Student: The target is a HigA-family addiction module antidote protein from Stenotrophomonas: MSNVTSLLPVRPGTFLVEKYMVPMGISIDELATDLRVSPALVADIIAGRKGVSAETAMRLGRYFRTTYQFWFQMQLDYDMHDARIKYADSVDRIEPMEGRKVPPSADVLRFRR

The starting antibody Fv, numbered sequentially along each chain, is: VH: DVQLQESGPSLVKPSQTLSLTCSVTGDLSRFFYLSWIRKFPGNRLEYMGYVLVFGSTYYNPSLKSRISITRDTSKNQYYLDLNSVTTEDTATYYCANSLPAYWGQGTLVTVSA VL: DIVLTQSPATLSVTPGNSVSLSCRASQSVEMFLHWYQQKSHESPRLLIKAAEKKASGIPSRFSGSGSGTDFTLSINSVETEDFGMYFCQQSDSSPATFGGGTKLEIK

Predicted structure:
């Protein structure tokens, strides 16, 4: 929550191009081959036509030696920021559910091992 | 393959704007960015910046607000504008791609009164 | 900015002999160091990317090595077509920067 409101997140495709592909001279075809995906998928991601899926995030993380979550979290942060800009007013019109009790105490949750 | 060709004036007066065009032809299916690089007398190379086909730009901080790199994707042309030039901006200007692996032929621009 | 220092500035060699060109970075650039060749009246040509990976079409006599701050371009059995300028470039830190070049000339 606080990350989205305090940061200006970047689209993963933009990050991919600016931090890896341009500086390292990696072509679309070279990256697609190394990730074992289609060149079309790589082109769509860098153009912003597609987001990074969890599977693609795992492939990027393996290849660039990041955590698998690194790319997917960046996508999440971007999507939440974008959604806030677009939908905050309509979401604010939803009335919170009344009367919902919280789950039983933390002791019950600890037994789920 | 991709072919790059620079065009523009060979002489610019101090304080004016240097404007160059890079025309891009060939197989553009994997073309996603265009860089500008200049070579000063004495063989010193400077990376000036790039523009992505999709609009984002990067500029060398040494050029600050003097530089603008733009494009017209319908014409496959990319533009360099450098404002407030001095004799120190005399150089051979190249457009380039892929780290870069593809370079235009270069165009000498002389800045003199 | 990261300063790349190339040495020697000029290297004279008889064709058939082997040479090594040095590029030293002012701070680590990891493996993000690239080598270019520029012959007289030509545009630069990428030889080696990411310290050791030959670009497409580059003859086997060219090789690169190093990481961090010290990098070497090696040319085994120099041919007459190899004479010209050689530049290193780093892309680890913005802005990307180039070395001052080494001129390879006939002895």
């Amino acid at each position: 929550m606080s990350n989205v409101t305090s940061l200006l997140p970047v689209r993963p495709g933009t990050f991919l191009v600016e931090k890896y592909m341009v500086p390292m001279g990696i072509s679309i075809d070279e990256l697609a081959t190394d990730l074992r995906v289609s060149p079309a998928l790589v082109a769509d991601i860098i153009a912003g036509r597609k987001g990074v899926s969890a599977e693609t995030a795992m492939r990027l993380g393996r290849y660039f030696r990041t955590t698998y979550q690194f790319w997917f979290q960046m996508q999440l942060d971007y999507d939440m920021h974008d959604a806030r800009i677009k939908y905050a007013d309509s979401v604010d019109r939803i009335e919170p559910m009344e009367g919902r009790k919280v789950p039983p105490s933390a002791d019950v949750l600890r037994f789920r091992r | 393959d991709v072919q790059l060709q620079e065009s523009g004036p060979s002489l610019v007066k101090p304080s004016q704007t240097l404007s160059l065009t890079c025309s891009v032809t060939g197989d553009l299916s994997r073309f996603f960015y265009l860089s500008w690089i200049r070579k000063f007398p004495g063989n010193r190379l400077e990376y000036m910046g790039y523009v992505l086909v999709f609009g984002s730009t990067y500029y060398n901080p040494s050029l600050k607000s003097r530089i603008s790199i733009t494009r017209d994707t319908s014409k496959n042309q990319y533009y360099l504008d450098l404002n407030s030039v001095t004799t120190e901006d005399t150089a051979t200007y190249y457009c380039a791609n892929s780290l870069p692996a593809y370079w235009g032929q270069g165009t000498l621009v002389t800045v003199s009164a | 900015d990261i300063v790349l220092t190339q040495s020697p500035a000029t290297l004279s060699v008889t064709p058939g002999n082997s040479v090594s060109l040095s590029c030293r970075a002012s701070q680590s650039v990891e493996m993000f160091l690239h080598w270019y060749q520029q012959k007289s009246h030509e545009s630069p040509r990428l030889l080696i990317k990411a310290a050791e990976k030959k670009a497409s079409g580059i003859p086997s006599r060219f090789s690169g090595s190093g990481s961090g701050t010290d990098f070497t371009l090696s040319i085994n059995s120099v041919e007459t077509e190899d004479f010209g300028m050689y530049f290193c470039q780093q892309s680890d830190s913005s802005p990307a920067t180039f070395g001052g070049g080494t001129k390879l000339e006939i002895k």

Every structure and binding effect here is a computer prediction, not a measurement.

What does heavy-chain R30K/S56D do in the first round?

Tutor: It is predicted to bind worse, so the start remains our reference. Heavy-chain R30 lies against target I28, D29 and P39, forming a salt bridge with D29, while S56 grazes target E18. The variant cannot be placed reliably, so neither replacement can be singled out.

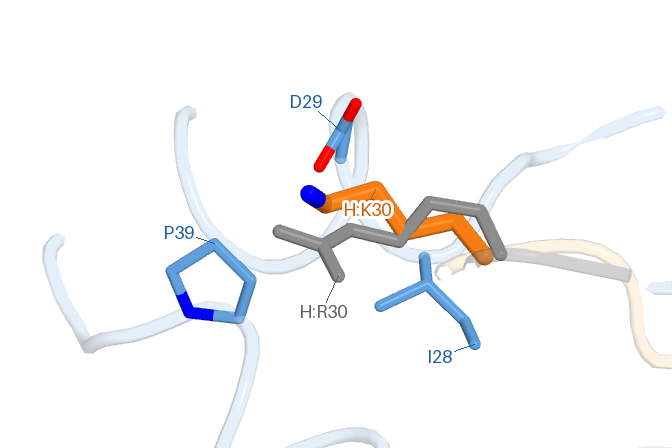
Heavy-chain R30K near target I28, D29 and P39, with the old side chain gray, the new one orange and target residues blue. Here and below, any dashes link polar atoms that lie close in one sampled model; the text counts only contacts that most of the models share.

Student: And heavy-chain L52F?

Tutor: The modelled interaction gets weaker. The leucine rests on target V17. A ring may be too bulky there, but the variant's pose is too uncertain to tell.

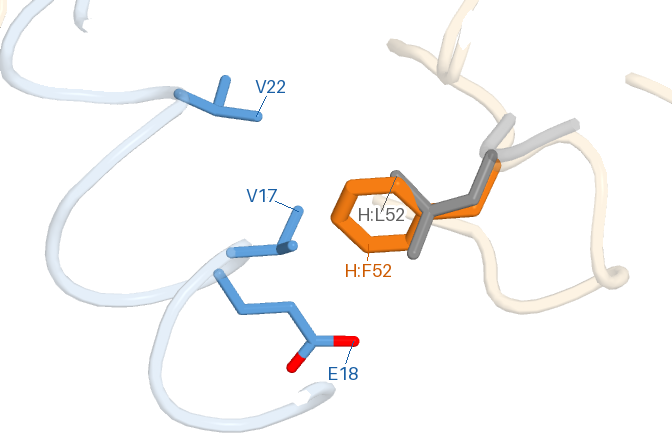
Heavy-chain L52F near target V17, E18 and V22.

Student: What about heavy-chain R30S/F54S/S56D with light-chain S91G?

Tutor: Predicted binding is about level, and the reference stays. Heavy-chain S30 lacks the salt bridge to target D29, S54 keeps target A47 but loses I46, and light-chain G91 drops a hydrogen bond to target P23. Heavy-chain D56 may compensate by pairing with target R11 and hydrogen-bonding to T14.

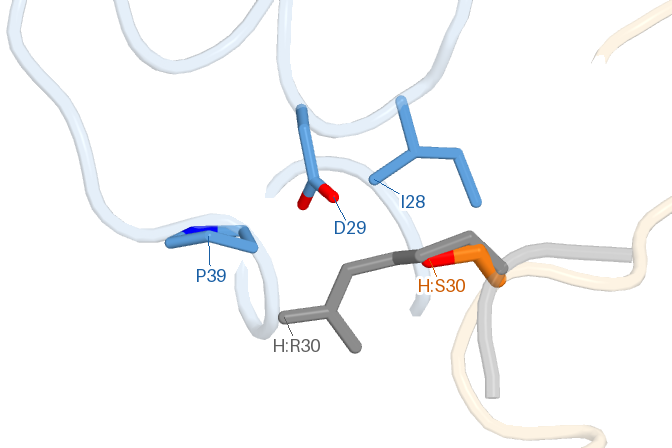
Heavy-chain R30S beside target I28, D29 and P39.

Student: How does heavy-chain L99V with light-chain S91A fare?

Tutor: It is predicted to bind better and becomes the reference. Heavy-chain V99, in CDR-H3, still meets target G25. Light-chain A91 stays against target P23 without serine's backbone hydrogen bond, and light-chain H34 gains contact with target M24. Compact nonpolar side chains may fit this stretch better, though neither replacement is tested alone.

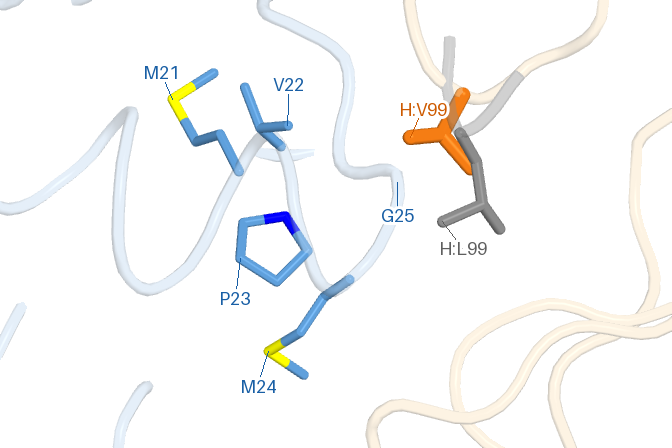
Heavy-chain L99V beside target M21 through G25.

Student: And light-chain A91P?

Tutor: The modelled interaction is essentially unchanged, so alanine stays. Proline also sits on target P23. Light-chain H34 and K49 lose some contacts nearby, at no apparent net cost.

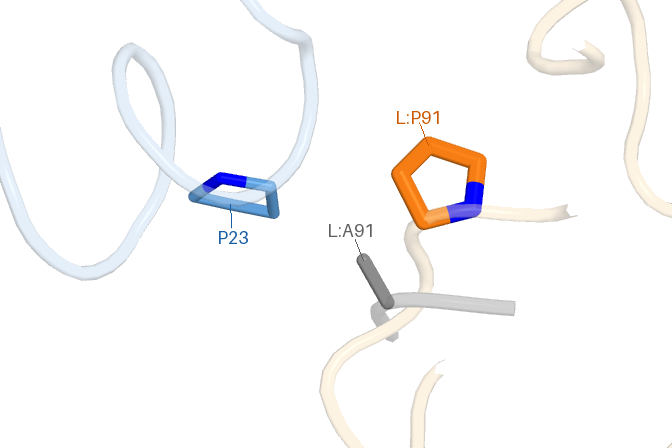
Light-chain A91P beside target P23.

Student: What does heavy-chain F54N do?

Tutor: It brings a large predicted gain and is carried forward. In CDR-H2, phenylalanine leans on target I46 and A47. Asparagine keeps A47, reaches R11, and hydrogen-bonds to T14 and the I46 backbone. The pose also shifts, with heavy-chain Y50 now hydrogen-bonding to target E18. A smaller, polar residue seems to let the loop settle more favorably.

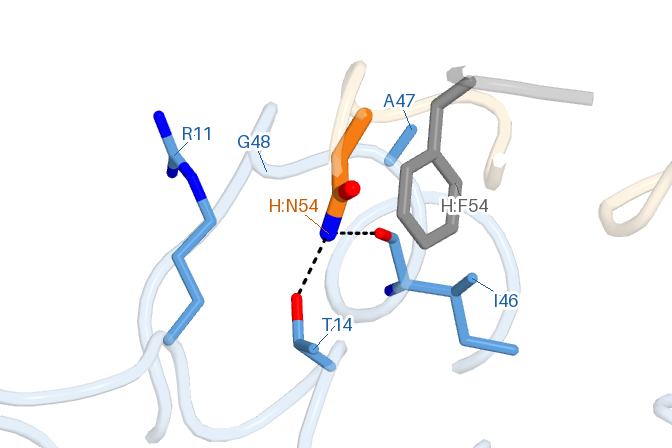
Heavy-chain F54N among target R11, T14, I46 and A47.

Student: What about light-chain F32A/S94K?

Tutor: The pair is predicted to stabilize the complex and joins the reference. In CDR-L1, alanine keeps target P23 but gives up M24. In CDR-L3, a serine that only brushes target N3 becomes a lysine forming a salt bridge with target E18. That charge pairing plausibly helps, but its share is not isolated.

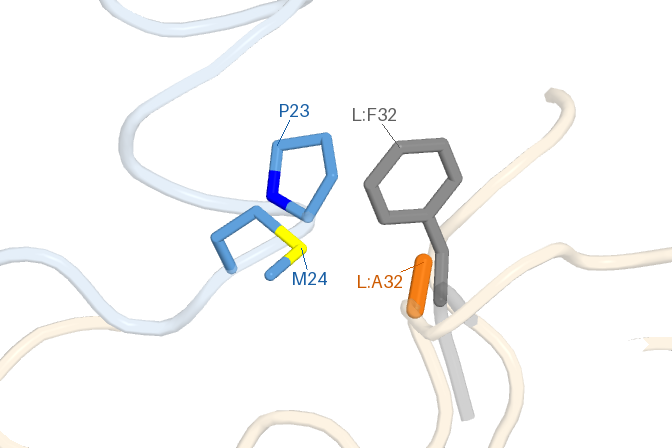
Light-chain F32A beside target P23 and M24.

Student: And heavy-chain Y33L/V53T/Y58L with light-chain D92K?

Tutor: The modelled interaction gets stronger, making this the reference. The contacts do not explain why. Heavy-chain L33 largely loses tyrosine's packing on target V17 and V22, T53 keeps target A47, and L58 only skims target E18. Light-chain K92 even brings a positive charge near target K19.

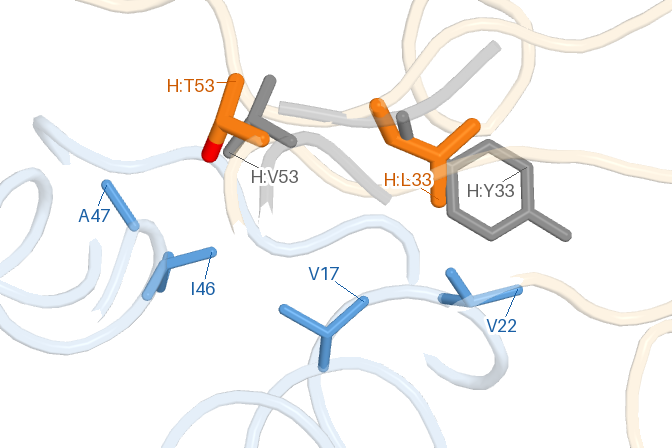
Heavy-chain Y33L/V53T with target V17, V22, I46 and A47.

Student: What comes of heavy-chain S29R/L52S/S56T with light-chain A91K?

Tutor: A predicted loss, so they are dropped. Heavy-chain S52 gives up leucine's contacts with target T14 and V17, while positions 29 and 56 remain peripheral. Light-chain K91 touches target P23 as well as V22. Losing the leucine's packing is one plausible cause.

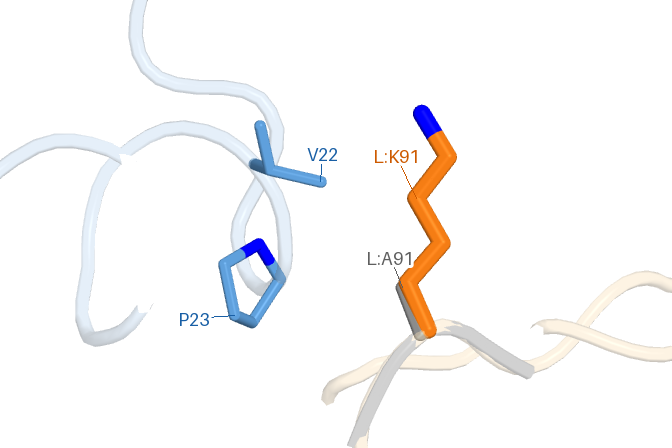
Light-chain A91K beside target V22 and P23.

Student: How about heavy-chain F32L/N54Q?

Tutor: It is predicted to bind far worse. Heavy-chain F32, in CDR-H1, nestles among target V17, M21, I28 and I46, and leucine misses I46. The longer glutamine keeps the hydrogen bond to target T14 but loses R11 and the I46 backbone. Either replacement, or both, could be responsible.

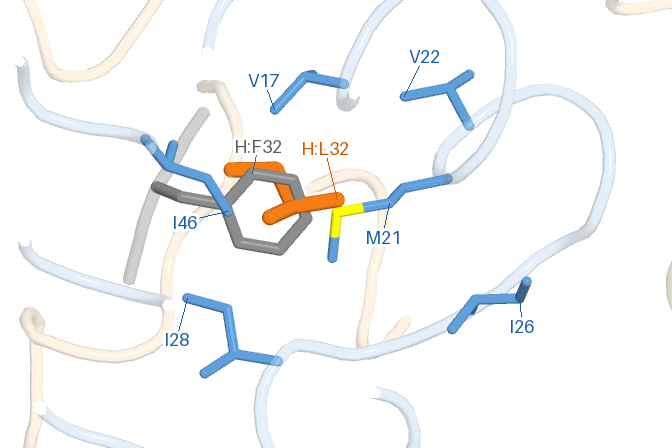
Heavy-chain F32L among target V17, M21, I28 and I46.

Student: And heavy-chain N54F with light-chain A32F?

Tutor: Restoring both rings is predicted to destabilize the complex greatly. Light-chain F32 regains target M24, but heavy-chain F54 trades its polar contacts for packing on target I46 and A47, and neighboring CDR-H2 residues lose contacts too. This fits the earlier suggestion that position 54 disfavors bulk.

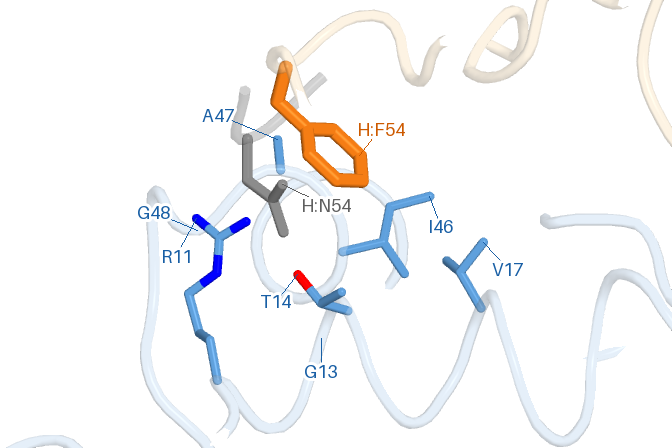
Heavy-chain N54F among target R11, T14, I46 and A47.

Student: What does heavy-chain Y50I do?

Tutor: The modelled interaction weakens. Tyrosine both lies against target E18 and hydrogen-bonds to it. Isoleucine, shorter and without a hydroxyl, hardly reaches it, which probably accounts for the loss.

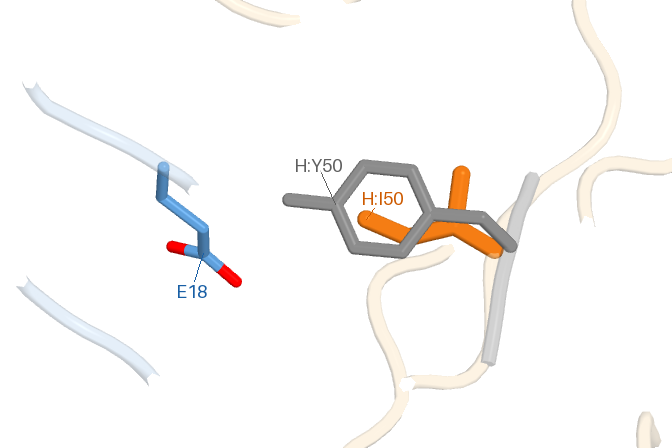
Heavy-chain Y50I beside target E18.

Student: And heavy-chain N54S?

Tutor: It is predicted to bind about as well, and the reference keeps asparagine. Serine retains only the contact with target A47, so asparagine's hydrogen bonds appear dispensable. The gain in round six may owe more to exchanging the ring for something small.

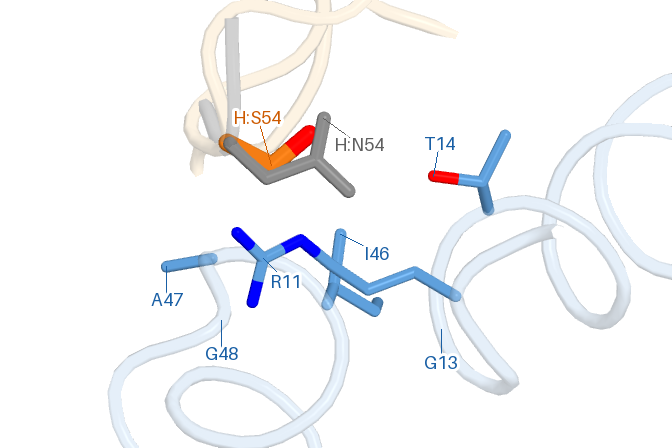
Heavy-chain N54S among target R11, T14, I46 and A47.

Student: What about heavy-chain Y50F with light-chain H34D?

Tutor: That is a large predicted loss. In the reference, heavy-chain Y50 hydrogen-bonds to target E18, and light-chain H34 to the backbone of target V22. Neither new side chain normally donates a hydrogen bond, which may matter, but there is no dependable pose to check.

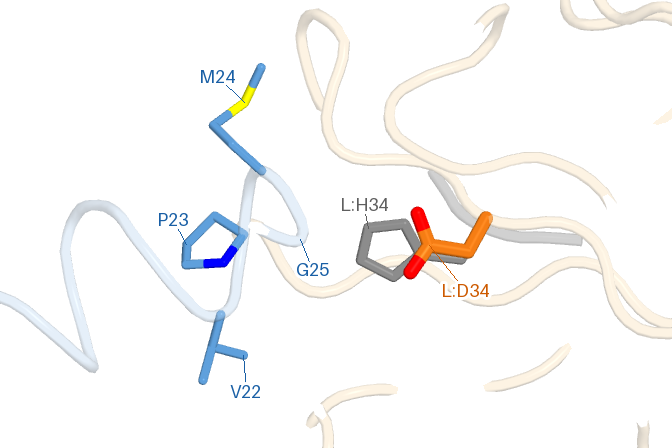
Light-chain H34D, overlaid on the earlier design's pose, near target V22 through G25.

Student: How does light-chain H34I/K49S fare?

Tutor: It is predicted to bind worse. Isoleucine loses the hydrogen bond to target V22. Serine, at a framework position, loses lysine's bond to the target G25 backbone and its salt bridge with E30. Light-chain K53 pairs with E30 instead, apparently without making up the difference.

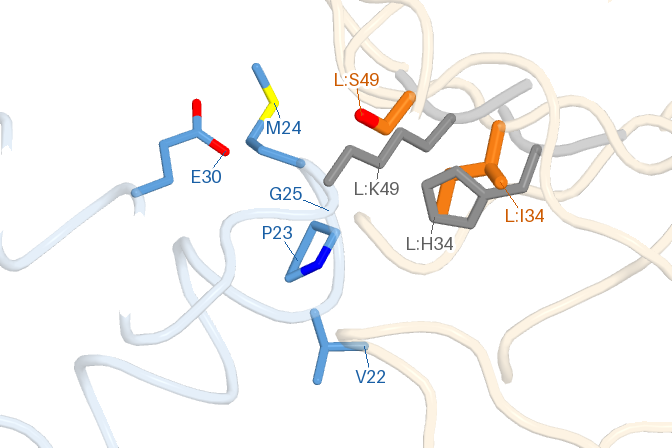
Light-chain H34I/K49S with target V22 through G25 and E30.

Student: And heavy-chain F32L/Y50M?

Tutor: The modelled interaction gets much weaker. Leucine this time misses target M21, and methionine touches target E18 without a hydrogen bond. Both rounds containing F32L bring large predicted losses, suggesting the ring matters, although neither isolates it.

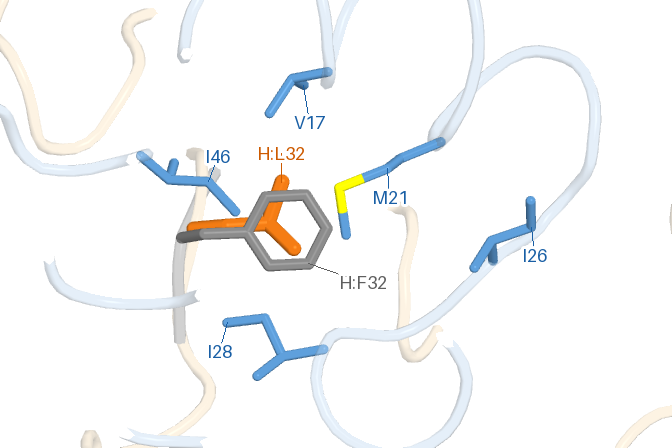
Heavy-chain F32L among target V17, M21, I26, I28 and I46.

Student: Which design comes out best, and what does this target want?

Tutor: The reference from round eight, which is predicted to bind far better than the start, with a confidently modelled interface. It carries heavy-chain Y33L/V53T/F54N/Y58L/L99V and light-chain F32A/S91A/D92K/S94K: VH: DVQLQESGPSLVKPSQTLSLTCSVTGDLSRFFLLSWIRKFPGNRLEYMGYVLTNGSTLYNPSLKSRISITRDTSKNQYYLDLNSVTTEDTATYYCANSVPAYWGQGTLVTVSA VL: DIVLTQSPATLSVTPGNSVSLSCRASQSVEMALHWYQQKSHESPRLLIKAAEKKASGIPSRFSGSGSGTDFTLSINSVETEDFGMYFCQQAKSKPATFGGGTKLEIK

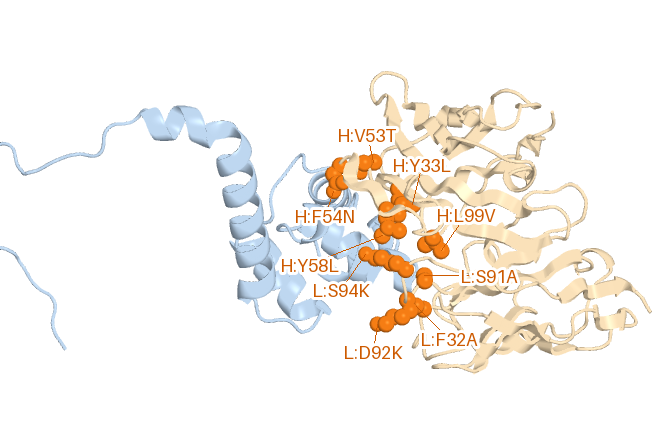
The whole final complex, with the target pale blue, the binder pale orange and side chains that differ from the start as orange spheres.

The predictions favor hydrophobic packing bordered by polar contacts. On the heavy chain, that means aromatic F32 against target V17, M21, I28 and I46, leucine at 52 over target T14 and V17, and Y50 hydrogen-bonding to target E18. Position 54 gives the clearest lesson, preferring a small polar residue, asparagine or serine.

On the light chain, they favor compact residues at 32 and 91 beside target V22 and P23, with H34 and K49 bonding to the target backbone. Positive side chains meet the target's acids: heavy-chain R30 at D29, light-chain K49 at E30 and light-chain K94 at E18. These preferences rest mostly on combined replacements.

The predictions argue against phenylalanine at heavy-chain 52 or 54 and against replacing heavy-chain Y50. More tentatively, they discourage shrinking heavy-chain F32 or L52, or removing the hydrogen-bond donors at light-chain 34 and 49.